# Fitting a helical minibinder to an XRE family regulator

A binding site that mixes small hydrophobic groups with charged and polar ones poses a chemical dilemma. Covering nonpolar surface is favorable, but every polar group buried alongside it loses water and needs a new partner. The target here, an XRE family transcriptional regulator from Bacteroidales, presented such a surface to a 94-residue minibinder. All structures and binding changes described here came from computational prediction, not measurement.

Target sequence: MEKEMINRLKIVLAEEQKSSKWLAEQLGKDRATVSKWVTNTMQPDARNLLRIAEALNIDAGRLLNQKHLNNERNRYYSTDKVR

Starting binder sequence: SEELIKELEKALEGVLGKDATEKIVREAEKEADNFKMFVNLLRVYVDEQVFKGKFSDKDFDKLINALKELAAKLEGNNKALVEALIKFIKDLRQ

Backbone model:
């Protein structure tokens, strides 16, 4: 049975064709810490989630396992908003 | 693409062990481009194992040779993906 992961960093790194080594170099971060994030044995805090998303040039939401999407909220805001 | 993953799985079981290989295959099968995802997940996995000191010179030789044999059977984008992975692994060895 697959353990429920909090972050998706491993998957996103694979999708972006990057590695833990590359990410640690981009962030100036301890390689062991990045490895713990990738294996889901430790979670990046919010500041580091934003830094990871910036380094990868992605939306930070891709880094989190989102069990529930508020599709009704998105529909409200899409149909209500006029620029 | 499933047949390519099965070929790669077979070659890799001798190097990575059956459990690690099956986990990577299972994760890659969730994606539309299973082969590309498998190669890219393998990149992340090998990087982690090398960092943890779990990759001997023998492991490097076996993996690189298996990937070279696979690349010889491939064409186009899939060949390029495997060749890029071989280069990455060689760079890790340094």
């Amino acid at each position: 049975m697959e353990k429920e992961m909090i972050n998706r960093l491993k998957i996103v790194l694979a999708e972006e064709q990057k590695s833990s080594k590359w990410l640690a170099e981009q962030l100036g971060k301890d390689r062991a810490t990045v490895s713990k994030w990738v294996t889901n044995t430790m979670q990046p805090d919010a500041r580091n989630l934003l830094r990871i998303a910036e380094a990868l040039n992605i939306d930070a939401g891709r880094l989190l396992n989102q069990k529930h999407l508020n599709n009704e909220r998105n529909r409200y805001y899409s149909t209500d908003k006029v620029r | 693409s499933e047949e390519l993953i099965k070929e790669l799985e077979k070659a890799l079981e001798g190097v990575l062990g059956k459990d690690a290989t099956e986990k990577i295959v299972r994760e890659a099968e969730k994606e539309a481009d299973n082969f590309k995802m498998f190669v890219n997940l393998l990149r992340v996995y090998v990087d982690e194992q090398v960092f943890k000191g779990k990759f001997s010179d023998k492991d490097f030789d076996k993996l690189i040779n298996a990937l070279k044999e696979l690349a010889a059977k491939l064409e186009g984008n899939n060949k390029a993906l495997v060749e890029a992975l071989i280069k990455f692994i060689k760079d890790l060895r340094q």

The starting binder met the target mainly through helix 3. At one end, its Met37, Asn40, Leu41 and Val44 gathered around target Ala14. At the other, its Asp47, Glu48 and Phe51 faced a more polar region containing target Ser20, Arg31 and Ser35. Each design was made from the current lead, the best sequence up to that point, and compared with it.

## F51V

Binder Phe51, on helix 3, lay against target Arg31, Ala32 and Ser35. When it was replaced with valine, predicted affinity fell sharply, and the binder could no longer be placed reliably on the target. A phenyl ring offers a broad face to an arginine side chain, and the short, branched valine probably could not cover the same surface.

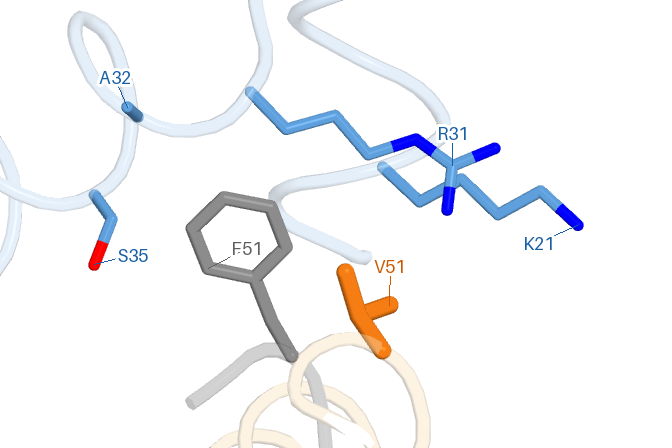
F51V near target Lys21, Arg31, Ala32 and Ser35, with the old side chain in gray, the new one in orange and target residues in blue. Only one of the repeated predictions is pictured each time, with dashes for its possible hydrogen bonds; a bond that most other predictions lack is treated as absent in the text.

## K52E

Binder Lys52, which only grazed target Thr39, became glutamate. The design ranked higher and became the current lead.

Glu52 was just as marginal a contact, but its neighbors adjusted. Binder Arg43 gained a hydrogen bond to the backbone of target Lys18, and binder Glu48 reached target Val38, while binder Asn40 and Asp47 gave up some contacts. A more negative binder may have suited this lysine- and arginine-rich site, although no direct interaction of Glu52 explained the gain.

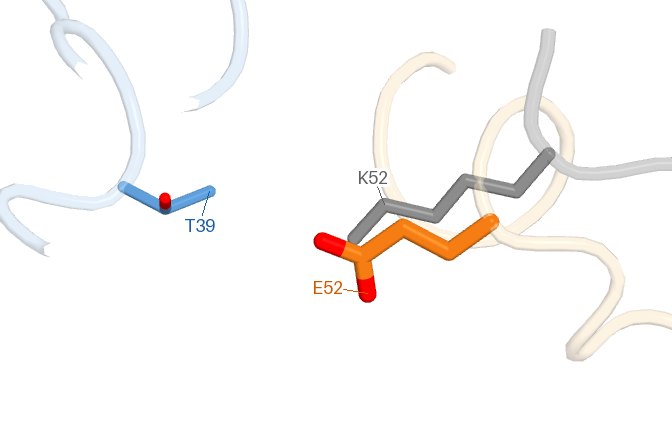
K52E beside target Thr39.

## K23E and D91E

Binder Lys23, on helix 2, held its positive charge near target Lys10, whereas Asp91, on helix 5, had no lasting contact with the target. Changing both to glutamate was favored by the calculation, and both substitutions were carried forward.

Glu23 formed a salt bridge with target Lys10, taking that role from binder Glu27. Binder Tyr45 also engaged this lysine, and binder Val44 reached target Leu13. Since Glu91 found no partner, turning repulsion into attraction at position 23 was the likelier cause, but neither substitution was tested alone.

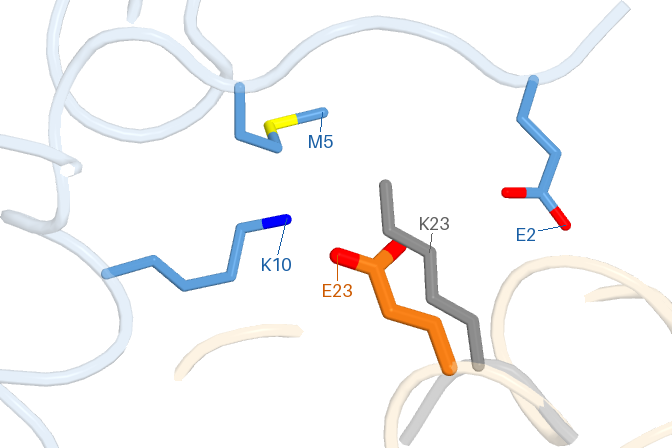
K23E with target Glu2, Met5 and Lys10.

## M37H and L41W

Binder Met37 and Leu41 both covered target Ile11 and Ala14, with the methionine extending to target Glu15. They became histidine and tryptophan, respectively. Predicted binding was far weaker, and no dependable arrangement of the complex emerged. A polar ring on a hydrophobic patch or a bulky indole between close helices could each have been responsible.

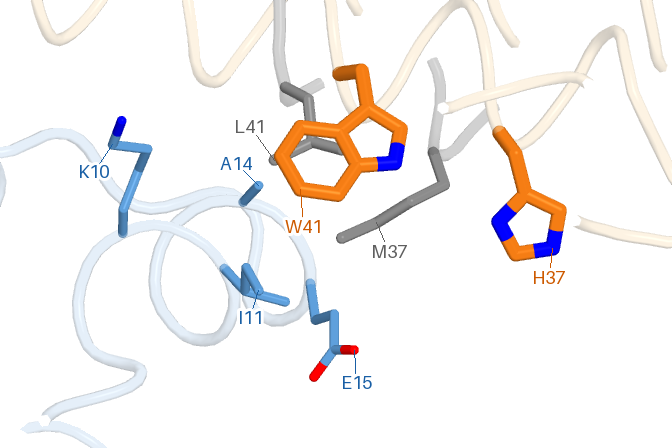
M37H and L41W facing target Lys10, Ile11, Ala14 and Glu15.

## K30Y and E48L

Tyrosine replaced binder Lys30, which had no stable partner in the current lead, and leucine replaced Glu48. That glutamate had hydrogen-bonded to target Ser20 and Ser35, paired with Arg31, and rested against Ser35, Val38 and Thr39. The design was strongly disfavored by the calculation.

Leu48 kept only its packing against target Ser35. Tyr30 gained a hydrogen bond and packing with target Lys67, and several other contacts shifted. Losing a carboxylate that satisfied both hydroxyls and a positive charge was the most plausible cost, though the paired substitutions left this unproven.

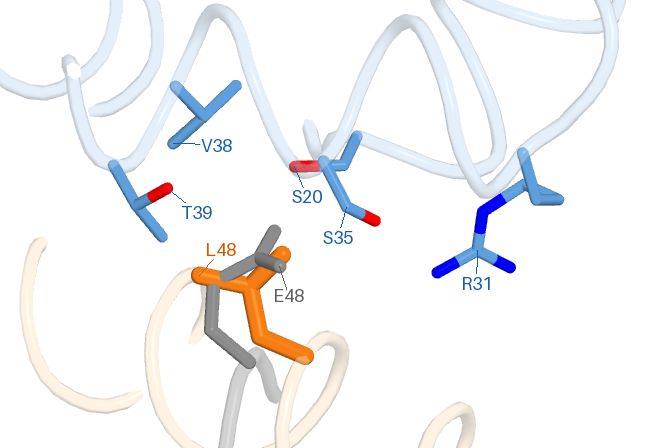
E48L among target Ser20, Arg31, Ser35, Val38 and Thr39.

## A11K

Binder Ala11, on helix 1 and away from the interface, became lysine. Predicted affinity was essentially unchanged, and the substitution was not kept. The longer side chain made no persistent target contact either.

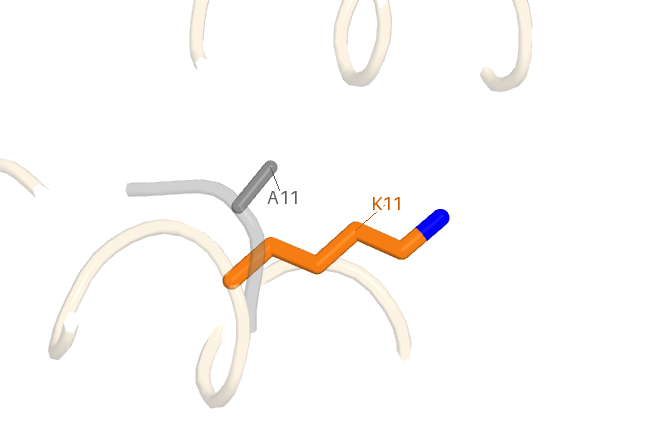
A11K, with no target residue close enough to draw.

## N40G

Binder Asn40 sat against target Ala14 and hydrogen-bonded to its backbone. Substituting glycine removed the side chain altogether. This design outperformed the current lead in silico and took its place.

Gly40 only brushed target Ala14 and Gln17, but binder Lys36 now packed against Gln17 and made a backbone hydrogen bond with it. Binder Glu27 left target Ile11 and regained its salt bridge with target Lys10, which binder Tyr45 released. Glycine usually destabilizes a helix, but here the space it freed may have let helix 3 settle more comfortably against the target loop.

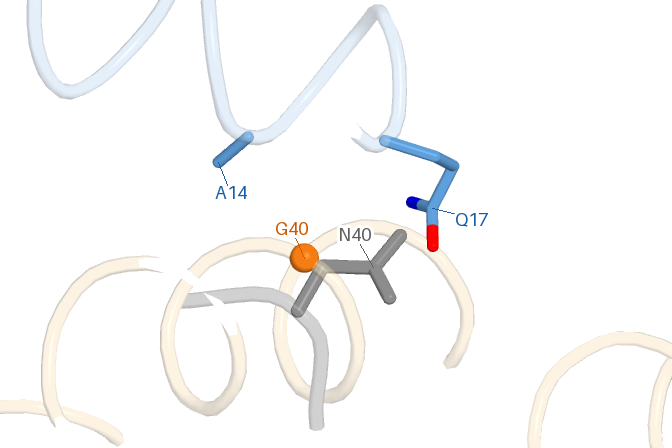
N40G next to target Ala14 and Gln17.

## M37L and F55M

Leucine replaced binder Met37, which spanned target Ile11, Ala14 and Glu15, and methionine replaced binder Phe55, a loop residue outside the interface. The design ranked far lower. Leu37 still met Ala14 and Glu15 but lost Ile11, while Met55 formed no lasting target contact. Poorer coverage of the patch, altered packing within the binder, or both may have contributed.

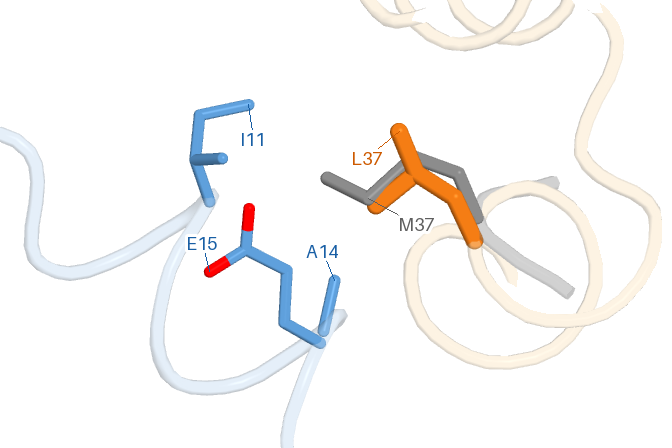
M37L with target Ile11, Ala14 and Glu15.

## E9K

Binder Glu9, on helix 1, had no regular partner on the target and was changed to lysine. The calculation showed no real preference, so the current lead stood. Lys9 also stayed clear of the target, probably too distant for the reversed charge to matter.

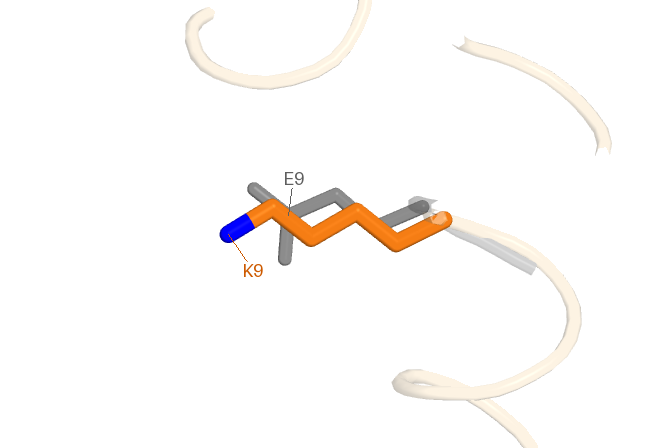
E9K, with no target residue within drawing range.

## M37L

Leucine was next placed at binder position 37 alone, where methionine had touched target Ile11, Ala14 and Glu15. Predicted affinity fell. Leu37 retained only the contact with Ala14.

The two amino acids are similar in size and both hydrophobic, but leucine is shorter and branched. Methionine's flexible chain probably followed this surface more closely, so even a conservative exchange carried a cost.

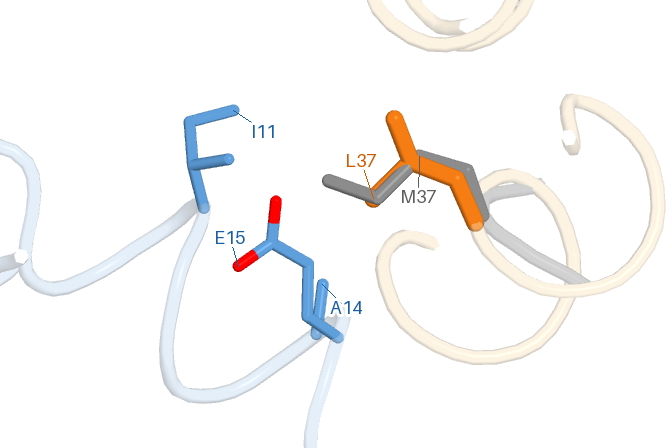
M37L opposite target Ile11, Ala14 and Glu15.

## L81E

Binder Leu81, on helix 5, leaned on target Gln17. With glutamate in its place, the design ranked about level with the current lead and was not adopted. Glu81 did not maintain the contact, which suggested that this peripheral packing contributed little.

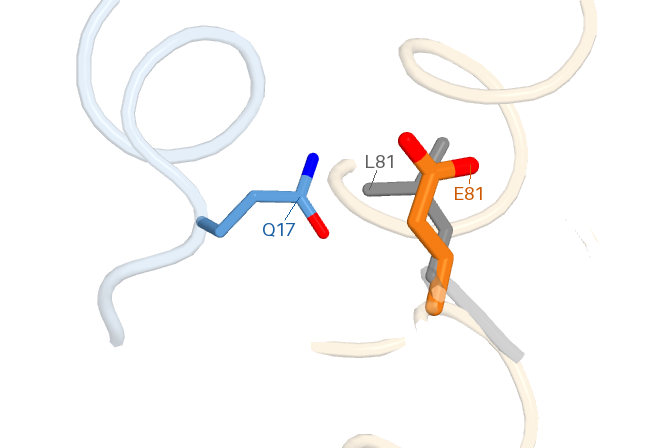
L81E near target Gln17.

## L16F and M37L

Binder Leu16, a helix 1 residue off the interface, became phenylalanine, while leucine replaced Met37 over target Ile11, Ala14 and Glu15. The pair underperformed in silico by a wide margin.

Leu37 reached only Ala14, and Phe16 did not engage the target. The drop exceeded that of M37L alone, which pointed to an added cost from Phe16 in this background. Target contacts did not explain it, though crowding within the binder was a possibility.

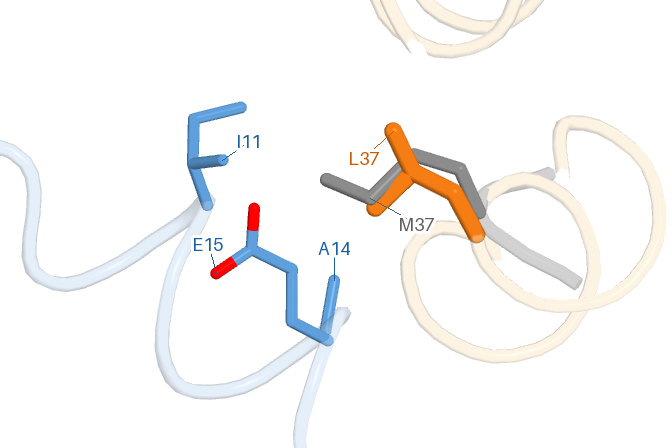
M37L alongside target Ile11, Ala14 and Glu15.

## R43M

Binder Arg43 lay along target Gln17 and Lys18 and hydrogen-bonded to the Gln17 backbone. Exchanging it for methionine left predicted binding about the same, and arginine was retained. Met43 preserved only the packing against Gln17. The lost hydrogen bond may have been worth little, as is common where water can supply an alternative.

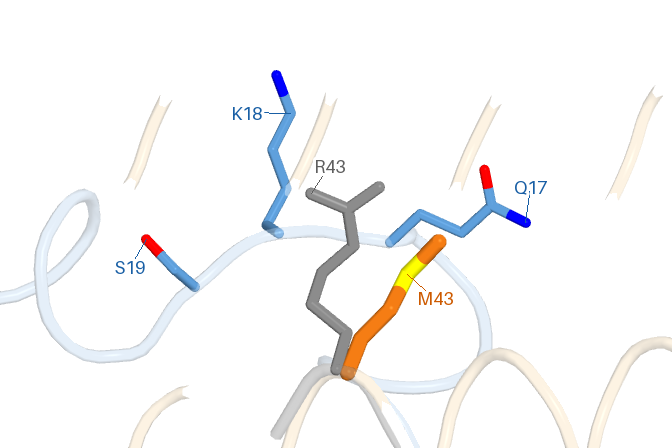
R43M beside target Gln17, Lys18 and Ser19.

## K10E and M37L

The binder's own Lys10, which had no sustained target contact, became glutamate, and Met37, on target Ile11, Ala14 and Glu15, became leucine. Predicted binding was weaker. Glu10 remained outside the interface, and Leu37 touched only Ala14. Both the contacts and the outcome resembled M37L alone, making the leucine the likely cause.

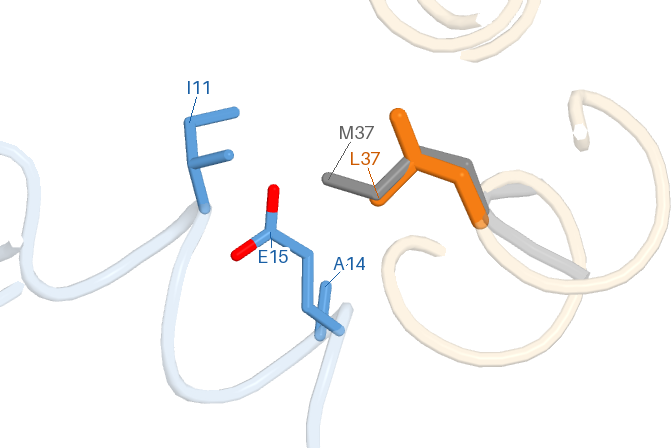
M37L shown with target Ile11, Ala14 and Glu15.

## K10E

Binder Lys10, off the interface on helix 1, was then changed to glutamate by itself. Predicted affinity held steady, and the current lead was kept. Glu10 again found no target partner, supporting the view that position 37 accounted for the preceding loss.

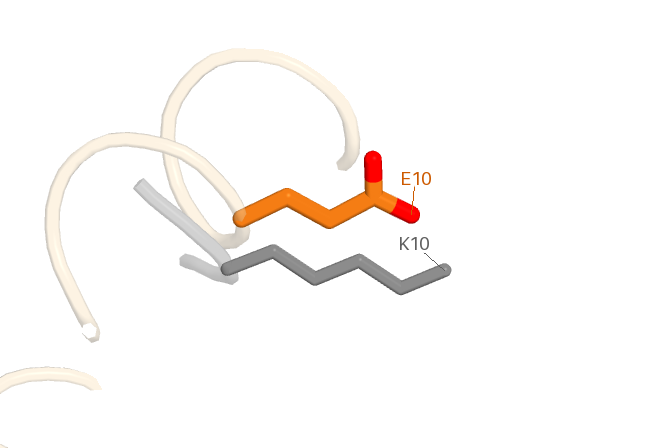
Binder K10E, with no target residue near enough to show.

## M37F and V39I

Phenylalanine replaced binder Met37 against target Ile11, Ala14 and Glu15, and isoleucine replaced binder Val39, which skimmed target Gln17. The calculation disfavored the combination.

Phe37 touched the same residues as methionine, Ile39 remained marginal, and binder Arg43 gained packing with target Ser19. The contacts therefore did not explain the loss. A rigid ring may have reached the same partners with a poorer fit, but an effect of Ile39 could not be excluded.

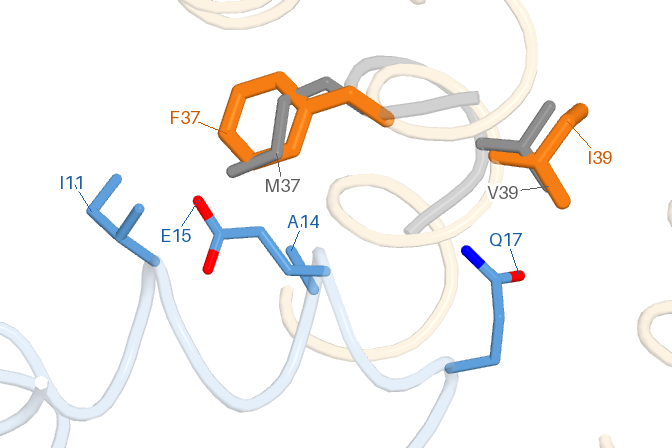
M37F and V39I with target Ile11, Ala14, Glu15 and Gln17.

## R93Q

Binder Arg93, near the end of helix 5 and without a stable target contact, became glutamine. The ranking hardly moved, and the substitution was set aside. Gln93 was equally uninvolved, so the charge there appeared unimportant to the interface.

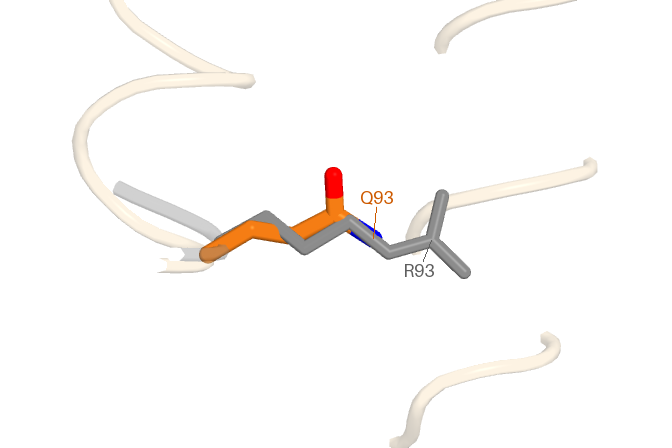
R93Q, with no target residue close enough to appear.

## G40F

Binder Gly40, in glancing contact with target Ala14 and Gln17, became phenylalanine. The design ranked lower.

Phe40 packed against both residues, but binder Lys36 lost its hydrogen bond and packing with Gln17. Binder Glu27 traded its salt bridge with target Lys10 for contact with target Ile11, and binder Val44 and Tyr45 came against that lysine. Much of this reversed the changes seen with N40G. Since both asparagine and phenylalanine ranked below glycine, a sizable side chain here probably hindered the approach of neighboring residues.

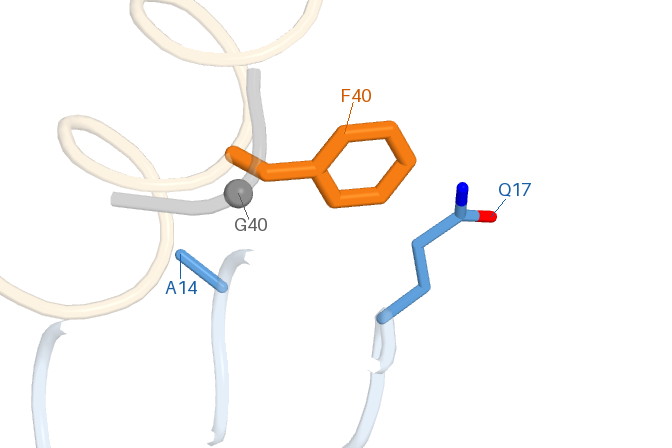
G40F against target Ala14 and Gln17.

## The final design: K23E, N40G, K52E and D91E

The best design overall was the one obtained with N40G, which also carried K52E, K23E and D91E. It ranked far higher than the start, and its interface was predicted with confidence. In that model, target Lys10 paired with binder Glu27, and the earlier bridge from Glu23 was no longer among the steady contacts.

Final binder sequence: SEELIKELEKALEGVLGKDATEEIVREAEKEADNFKMFVGLLRVYVDEQVFEGKFSDKDFDKLINALKELAAKLEGNNKALVEALIKFIKELRQ

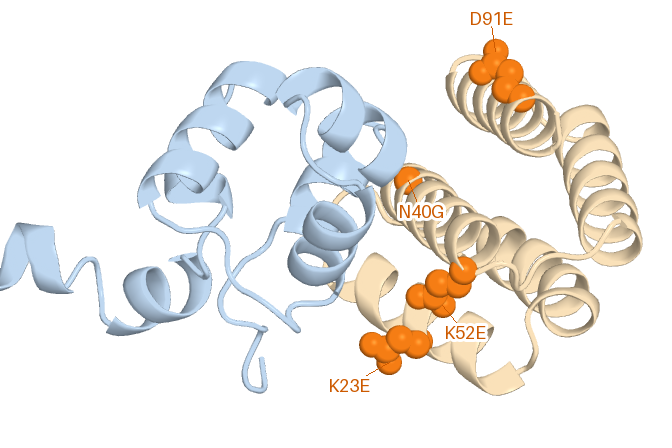
The whole final complex, with the target in pale blue, the binder in pale orange and the side chains that differ from the start as orange spheres.

## What this target wants from a binder

The predictions favored an interface carried by binder helix 3, hydrophobic at one end and acidic at the other. Binder Met37, Leu41 and Val44 covered the patch around target Ala14. Flexible methionine was preferred to leucine at position 37, and designs with a ring there also ranked lower, although each carried a second substitution. At position 40, glycine was the best of the residues tried, apparently because it left room for binder Lys36 to meet target Gln17.

At the polar end, the favored designs kept carboxylates at binder positions 47 and 48 to pair with target Arg31 and accept hydrogen bonds around Ser20, Lys21 and Ser35. They also kept an aromatic ring at binder position 51, over target Arg31 and Ala32. Around the rim, they carried glutamate at position 52 and acidic residues on helix 2 facing target Lys10.

The calculations argued against shrinking binder Phe51, replacing Met37 or adding bulk at position 40. Less certainly, because the substitutions came in pairs, they also argued against a hydrophobic residue at position 48, tryptophan at 41, and changes to Leu16 or Phe55. Charge changes far from the target made little predicted difference.